Q: The target is an integron-associated effector binding protein domain-containing protein from Bacillota: MINAHNIRFVQIPAMTVASIQCISTSPERDSLKAVIDFMGDIKLDNKISLIRHFGYVPQFDKCGNADIDIFERLIAIPENIEISEPFVKKIFPGGLYAACTVPIGFFDRVSKLKDIICAMPNYELVDNGQFDVIEEYLNPWNFSSYCIKQFFTDTQIDILVKVRKLYYII

The starting antibody Fv, numbered sequentially along its heavy (HC) and light (LC) chains, is: VH: QVQLQESGPGLVKPSETLSLTCSVSGGSIRGYALTWIRQPPGKGLEWVGYIFDSGTANYNPSLKSRITISVAPSKNHFSLELTSMTAADTAVYYCARTDVDTWEGLAYWGQGTLVTVSS VL: DIVMTQSPVSLPVTPGEPASISCNSSQSLSYRKWPDPLDWYLQKPGQSPKLMIYLVSDRDFGVPDRFSGSGSGTDFTLKISRVEAEDVGVYYCMQFLQVPDTFGPGTRVDIK

Predicted structure:
Amino acid sequence: MINAHNIRFVQIPAMTVASIQCISTSPERDSLKAVIDFMGDIKLDNKISLIRHFGYVPQFDKCGNADIDIFERLIAIPENIEISEPFVKKIFPGGLYAACTVPIGFFDRVSKLKDIICAMPNYELVDNGQFDVIEEYLNPWNFSSYCIKQFFTDTQIDILVKVRKLYYII
Amino acid sequence: QVQLQESGPGLVKPSETLSLTCSVSGGSIRGYALTWIRQPPGKGLEWVGYIFDSGTANYNPSLKSRITISVAPSKNHFSLELTSMTAADTAVYYCARTDVDTWEGLAYWGQGTLVTVSS
Amino acid sequence: DIVMTQSPVSLPVTPGEPASISCNSSQSLSYRKWPDPLDWYLQKPGQSPKLMIYLVSDRDFGVPDRFSGSGSGTDFTLKISRVEAEDVGVYYCMQFLQVPDTFGPGTRVDIK
Repeated sequence: MINAHNIRFVQIPAMTVASIQCISTSPERDSLKAVIDFMGDIKLDNKISLIRHFGYVPQFDKCGNADIDIFERLIAIPENIEISEPFVKKIFPGGLYAACTVPIGFFDRVSKLKDIICAMPNYELVDNGQFDVIEEYLNPWNFSSYCIKQFFTDTQIDILVKVRKLYYII
Repeated sequence: QVQLQESGPGLVKPSETLSLTCSVSGGSIRGYALTWIRQPPGKGLEWVGYIFDSGTANYNPSLKSRITISVAPSKNHFSLELTSMTAADTAVYYCARTDVDTWEGLAYWGQGTLVTVSS
Repeated sequence: DIVMTQSPVSLPVTPGEPASISCNSSQSLSYRKWPDPLDWYLQKPGQSPKLMIYLVSDRDFGVPDRFSGSGSGTDFTLKISRVEAEDVGVYYCMQFLQVPDTFGPGTRVDIK
């Protein structure tokens, strides 16, 4: 399913994002509802299909509350767009990422991606702060006409982890 | 408050095309899965397919070559065309819509329209 | 296609007594920490289906609290704590994890 032949290495630019973090019993669902409302409220040009959408589980403290049910979604926005609570502006961390595309429902792939990269002699994982493993939702933006089904049956996801290239082989 | 109503012919000849329209009142079609479900007499429910106001549609693979679902956002309508009708397509046809609070749950249904394929 | 099965096929009940309906999927419906994508519908005689429970356990608007849903993975249950005469009809579970969405074959609830 995931193997070294399915991994791409892509340069992703730093970008301004609107961020929503949800702590709940269903944080992925709740954060998605907030994104749908956000997209209905903001005034964007006819380039809504170009808006990038990311999700991840924030990494706060490895010794802290590891069992917190939390999810954060990031929506790429122009820098000059004003946003309001509950969203906040953040910067998506630019850099080199290992990327693997998976259909939704194949969710055990995160740990496998990291393991494969750790086995590669010419790449290593990079500490990306809270952004440990990032999902990008690739059936891009039909959220204004979208229901949840796209996240269960129709959505393809890039799994992203930040890396750097090594120029000497161990 | 949100109301759906199917309209179209109740009798279709074999090999002809069924054309049904669902009219939505008391609410918007934007952002919802606009769905067709059918039920042969005395049988269970069969999902036919859905469309979003963007035009993106998904169809039951068993019917895919014969189905077209379309949307008319300015009229707040959506439609079903099913070609090459046979006796096996005799059913009550329902239109249905999701709601933001029920996600994929079909919160609103039309009353249904019986379509009979004449022998 | 995900195949849904239901048991029993027919459930005669006495008003005031509890009822329990089972739904089983041919593969797990679970995806991470999302609620499992399983809904319950009631079709009363001569009527359109009505959404009762969505996402396993959430009651739709106006559904009495005597209805409850539970389960995960492949096994799901709809319970009616005290059946009333108005609860008569055919109950369908439906999965929407994969296209095509599929219904169970239905469980007919009738008064004895």

All structures and outcomes here are computed rather than measured.

Assume W to G at HC position 103 is introduced. Is binding predicted to drop?

A: No, it's predicted to rise sharply, and this mutant becomes the incumbent. The starting design has no reliable pose, whereas the mutant docks with G103, in CDR-H3, grazing target C147. So faint a contact explains little; removing the bulky indole may let the loop fit.

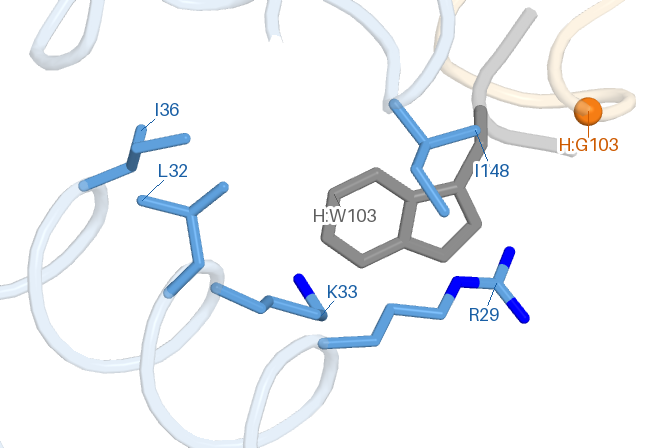
HC W to G at position 103 near target R29, L32 and I148, with the old side chain gray, the new one orange and target residues blue. The close-ups each come from a single predicted structure, whose polar contacts are dashed; the text counts only contacts that most of the models share.

Q: What happens with V to W at HC position 100 and W to M at LC position 34?

A: Predicted binding falls steeply, and no dependable pose remains. HC V100 only brushes target Y146, but LC W34 hydrogen-bonds to target E28 and packs against E28, R29, L32, I148, F151 and F152. Methionine lacks that broad ring and its NH donor, a plausible cause, though the HC edit may contribute.

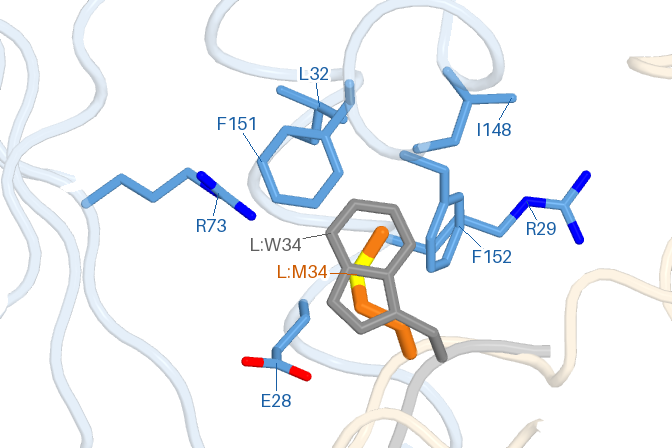
LC W to M at position 34, with target E28, L32, F151 and F152.

Q: Is G to A at HC position 31, with R to P at LC position 32, an improvement over the incumbent?

A: No, it's a large predicted step backward, with no convincing pose. HC G31 lightly touches target S145 and Y146, while LC R32 forms salt bridges with target E28 and E135. Proline removes that charge and constrains the backbone, but neither edit is tested alone.

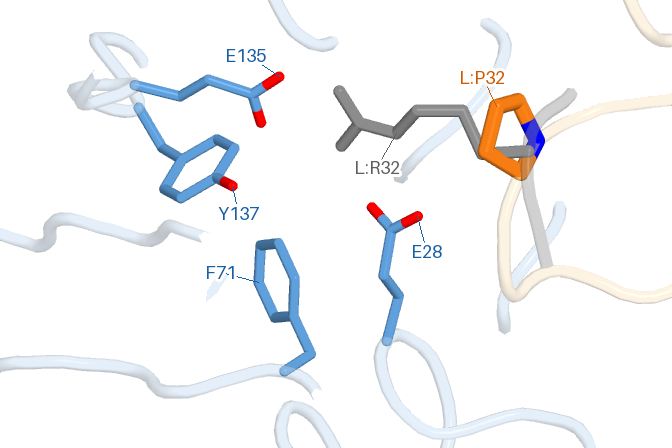
LC R to P at position 32, overlaid on the earlier design's pose, with target E28 and E135.

Q: Assume P to W at LC position 35 and L to V at LC position 97. Is binding predicted to drop?

A: Yes, heavily, and the docking becomes uncertain. LC P35 rests against target S26 and R29, and LC L97 against target F152. Tryptophan could crowd or reshape CDR-L1, while the shorter valine could fall short of F152.

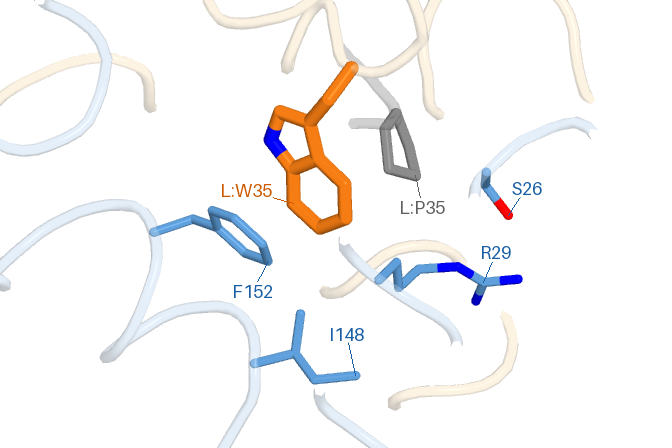
LC P to W at position 35, with target S26 and R29.

Q: If I introduce N to Y at HC position 58 and V to P at LC position 99, what happens?

A: Predicted binding increases, and both edits join the incumbent. HC Y58 keeps the asparagine's hydrogen bond to target D154 and adds packing on target T153. LC P99 also meets T153, where valine has no stable contact. HC E104 gains packing on target K149, while LC F96 and L97 lose theirs on target K149 and F152, respectively. Covering T153 with rings may explain the gain.

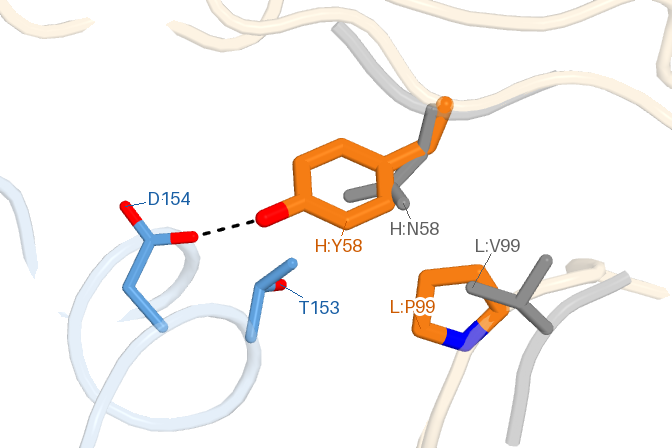
HC N to Y at position 58 and LC V to P at position 99, with target T153 and D154 and the earlier binder overlaid on the mutant's pose.

Q: Does K to F at LC position 33 improve on the incumbent?

A: No, it's predicted to be much worse, without a trustworthy pose. LC K33 packs against target P27 and D69 and forms a salt bridge with D69. Uncharged phenylalanine cannot pair with that carboxylate, which probably matters.

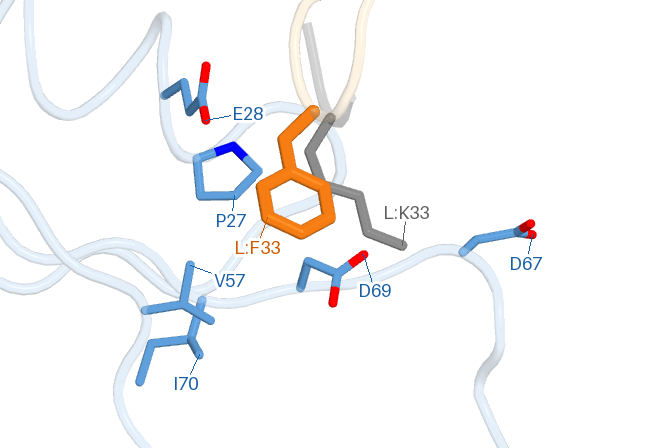
LC K to F at position 33, with target P27 and D69.

Q: Suppose R to H at LC position 32 comes with L to D at LC position 55. Is binding predicted to drop?

A: Yes, greatly, and no pose is well supported. LC R32 lies against target E28 and F107 and pairs with target E28 and E135; LC L55 merely grazes target R29. Histidine is shorter and mostly neutral, so lost charge pairing is again a suspect, though the aspartate may share responsibility.

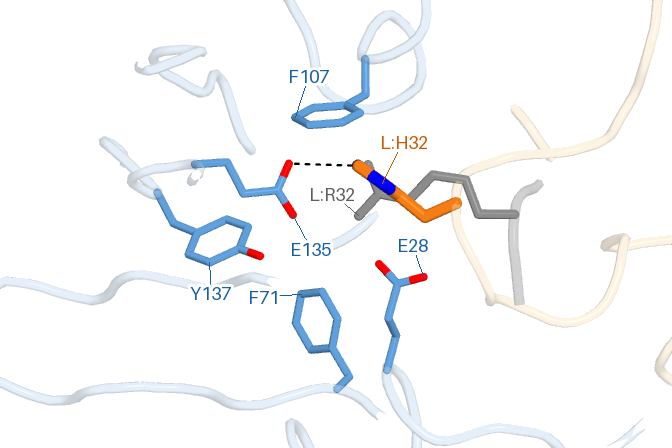
LC R to H at position 32, with target E28, F107 and E135.

Q: What happens with T to S at HC position 56 and T to D at HC position 98?

A: Binding is predicted to increase, and both edits are carried forward. Like the threonines, HC S56 only skims target D154, now Q150 too, and HC D98 skims target K149, without a salt bridge. The benefit may be indirect: HC S54 gains a hydrogen bond to target Q150, HC Y58 packs on D154, and LC F96 returns to K149.

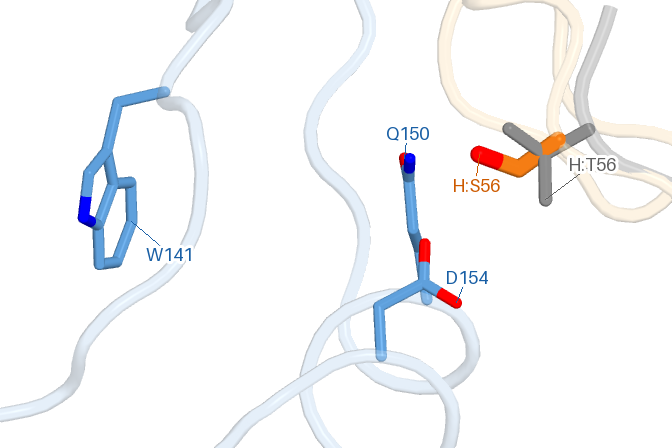
HC T to S at position 56, with target Q150 and D154.

Q: Is G to P at HC position 105, with K to F at LC position 33, an improvement?

A: No, it's a large predicted setback. HC P105 packs on target K149, where glycine has no lasting contact. LC F33 contacts target P27, E28, V57 and D69, with a backbone hydrogen bond to E28, but the D69 salt bridge disappears. Despite gains elsewhere, hydrogen bonds from HC S54 to target Q150 and from the HC V100 backbone to target R29 also go.

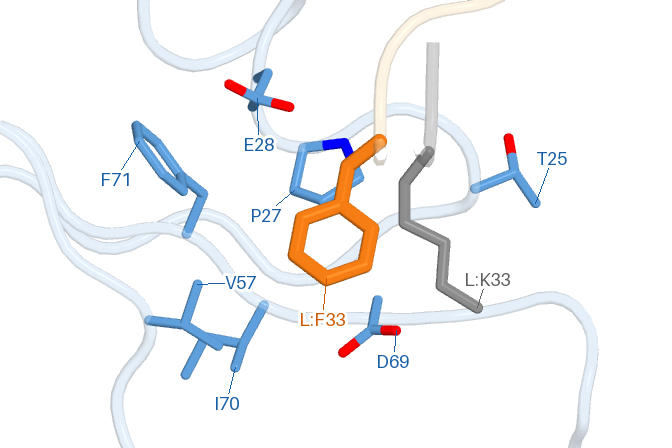
LC K to F at position 33, with target P27, E28, V57 and D69.

Q: Assume D to W at HC position 98 and Y to M at LC position 31. Is binding predicted to drop?

A: Yes, it's predicted to drop. HC W98 packs on target K149, which aspartate only brushes, and LC M31 keeps tyrosine's partners, target I104, G105, F107 and F152. Some contacts appear elsewhere, but HC E104 loses its K149 packing, and the hydrogen bonds to target Q150 and R29 vanish. Tryptophan may disturb its neighbours, or methionine may cover the hydrophobic patch less well.

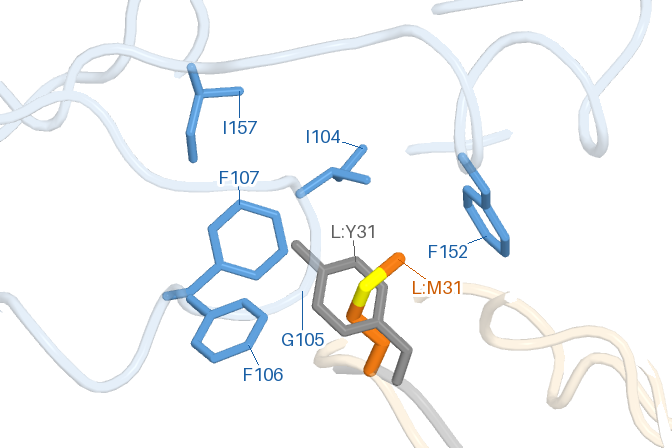
LC Y to M at position 31, with target I104, G105, F107 and F152.

Q: What if I introduce V to G at HC position 100 and K to F at LC position 33?

A: Predicted binding decreases sharply, leaving no credible pose. Besides its backbone bond to target R29, HC V100 packs on target K33, which glycine has no side chain to do. LC K33's salt bridge is forfeited too, so glycine's own effect is unclear.

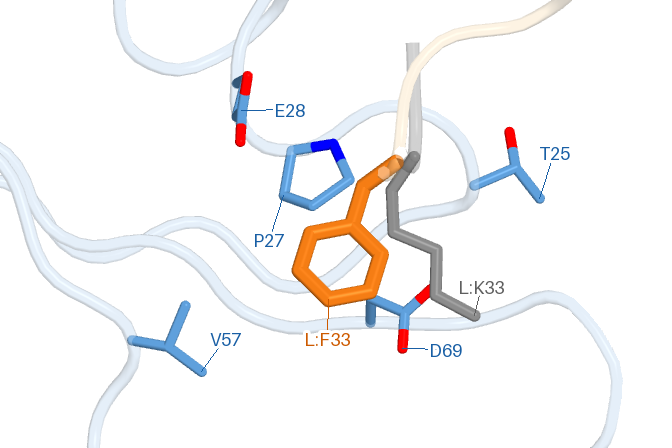
LC K to F at position 33, with target P27, E28 and D69.

Q: Does P to F at LC position 37, with P to V at LC position 99, beat the incumbent?

A: No, it's predicted to fall far behind. LC F37 reaches target F152, where proline makes no steady contact, but LC V99 retains only a faint touch on target T153. LC D58 gains a salt bridge with target R29, while the HC hydrogen bonds to target Q150 and R29 are lost. Replacing these prolines may loosen their loops.

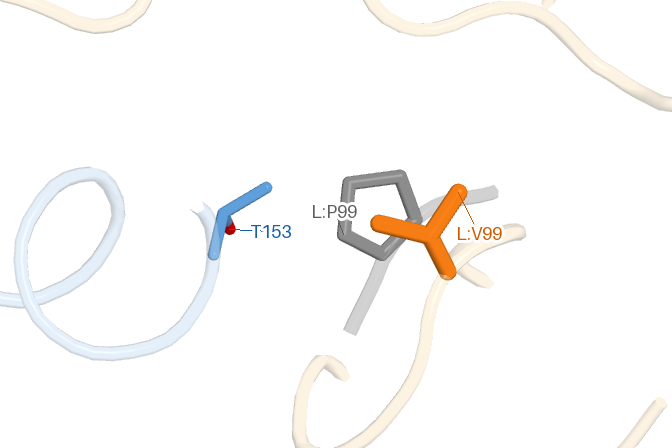
LC P to V at position 99, with target T153.

Q: Assume K to F at LC position 33 and P to V at LC position 99. Is binding predicted to drop?

A: Yes, steeply. LC F33 again trades the salt bridge with target D69 for wider contact, and LC V99 hardly reaches target T153. HC V100's bond to target R29 and HC E104's packing on target K149 also go.

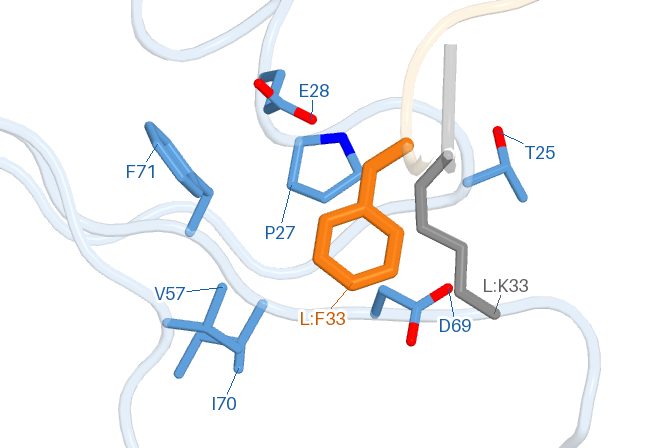
LC K to F at position 33, with target P27, V57 and D69.

Q: What happens with K to F at LC position 33 alone, on the present incumbent?

A: Predicted binding decreases greatly. The ring packs against target P27, E28, V57, D69 and F71, yet the D69 salt bridge is gone, as are the HC hydrogen bonds to target Q150 and R29. Extra packing apparently cannot replace the charge.

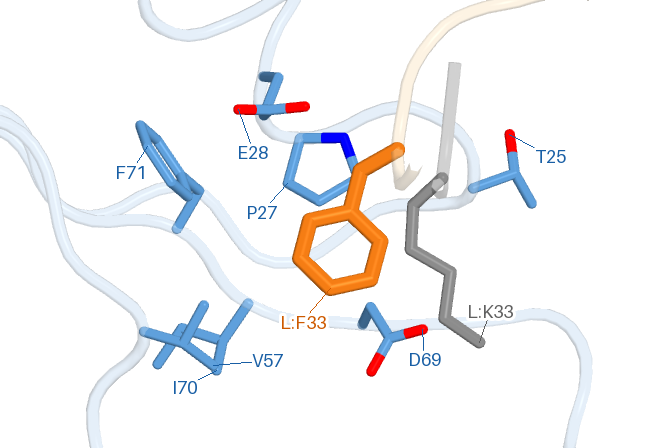
LC K to F at position 33, with target P27, D69 and F71.

Q: Is P to F at LC position 37 an improvement by itself?

A: No, it's a predicted step backward. LC F37 gains packing on target F152, but hydrogen bonds from HC Y50 to target T153 and from HC V100 to target R29 are lost. The decline is smaller than when valine also occupies LC position 99, suggesting that proline there helps.

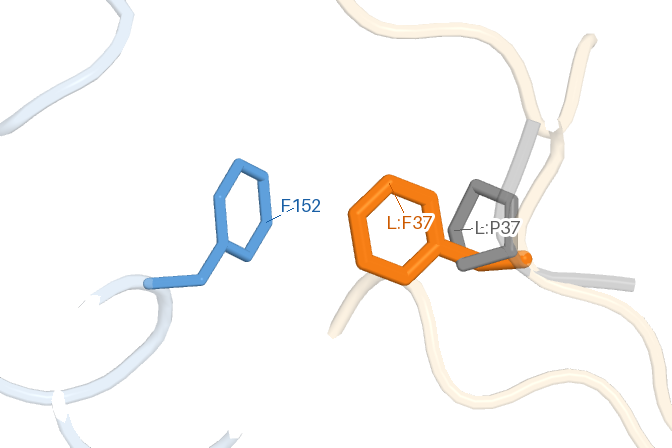
LC P to F at position 37, with target F152.

Q: Which design is best overall?

A: The incumbent carrying HC Y58, S56, D98 and G103 with LC P99. Its predicted binding far exceeds the start's, with moderate confidence in the interface: VH: QVQLQESGPGLVKPSETLSLTCSVSGGSIRGYALTWIRQPPGKGLEWVGYIFDSGSAYYNPSLKSRITISVAPSKNHFSLELTSMTAADTAVYYCARDDVDTGEGLAYWGQGTLVTVSS VL: DIVMTQSPVSLPVTPGEPASISCNSSQSLSYRKWPDPLDWYLQKPGQSPKLMIYLVSDRDFGVPDRFSGSGSGTDFTLKISRVEAEDVGVYYCMQFLQPPDTFGPGTRVDIK

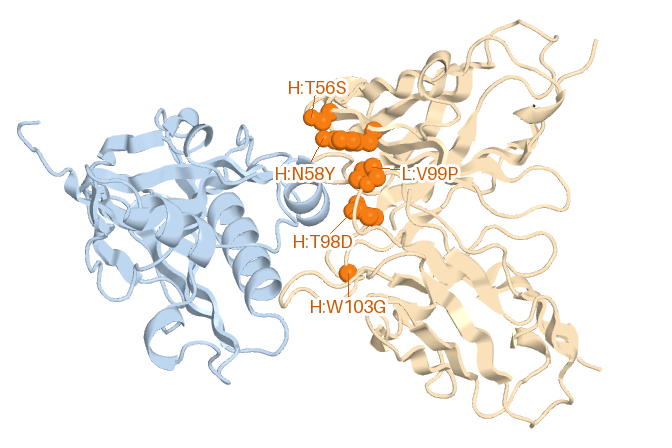
The final complex, with the target pale blue, the binder pale orange and side chains that differ from the start as orange spheres.

Q: What does this target want from a binder?

A: The predictions favor positive charges in CDR-L1: LC K33 for target D69, and LC R32 for target E28 and E135. Beside them, aromatic LC Y31 and W34 cover the hydrophobic surface around target F107, F151 and F152, and compact LC P35 meets target S26 and R29.

Along target C147 to D154, they favor rings at HC Y50, F52 and Y58 and LC F96 and P99, with hydrogen bonds from HC Y50, S54 and Y58. In CDR-H3, acidic HC E104 pairs with target R29, HC V100 bonds to it through the backbone, and glycine suits position 103.

Single edits argue against tryptophan at HC position 103 and phenylalanine at LC positions 33 and 37; the other preferences rest on paired edits or modelled contacts alone. Above all, the predictions disfavor gaining packing at the cost of salt bridges and hydrogen bonds.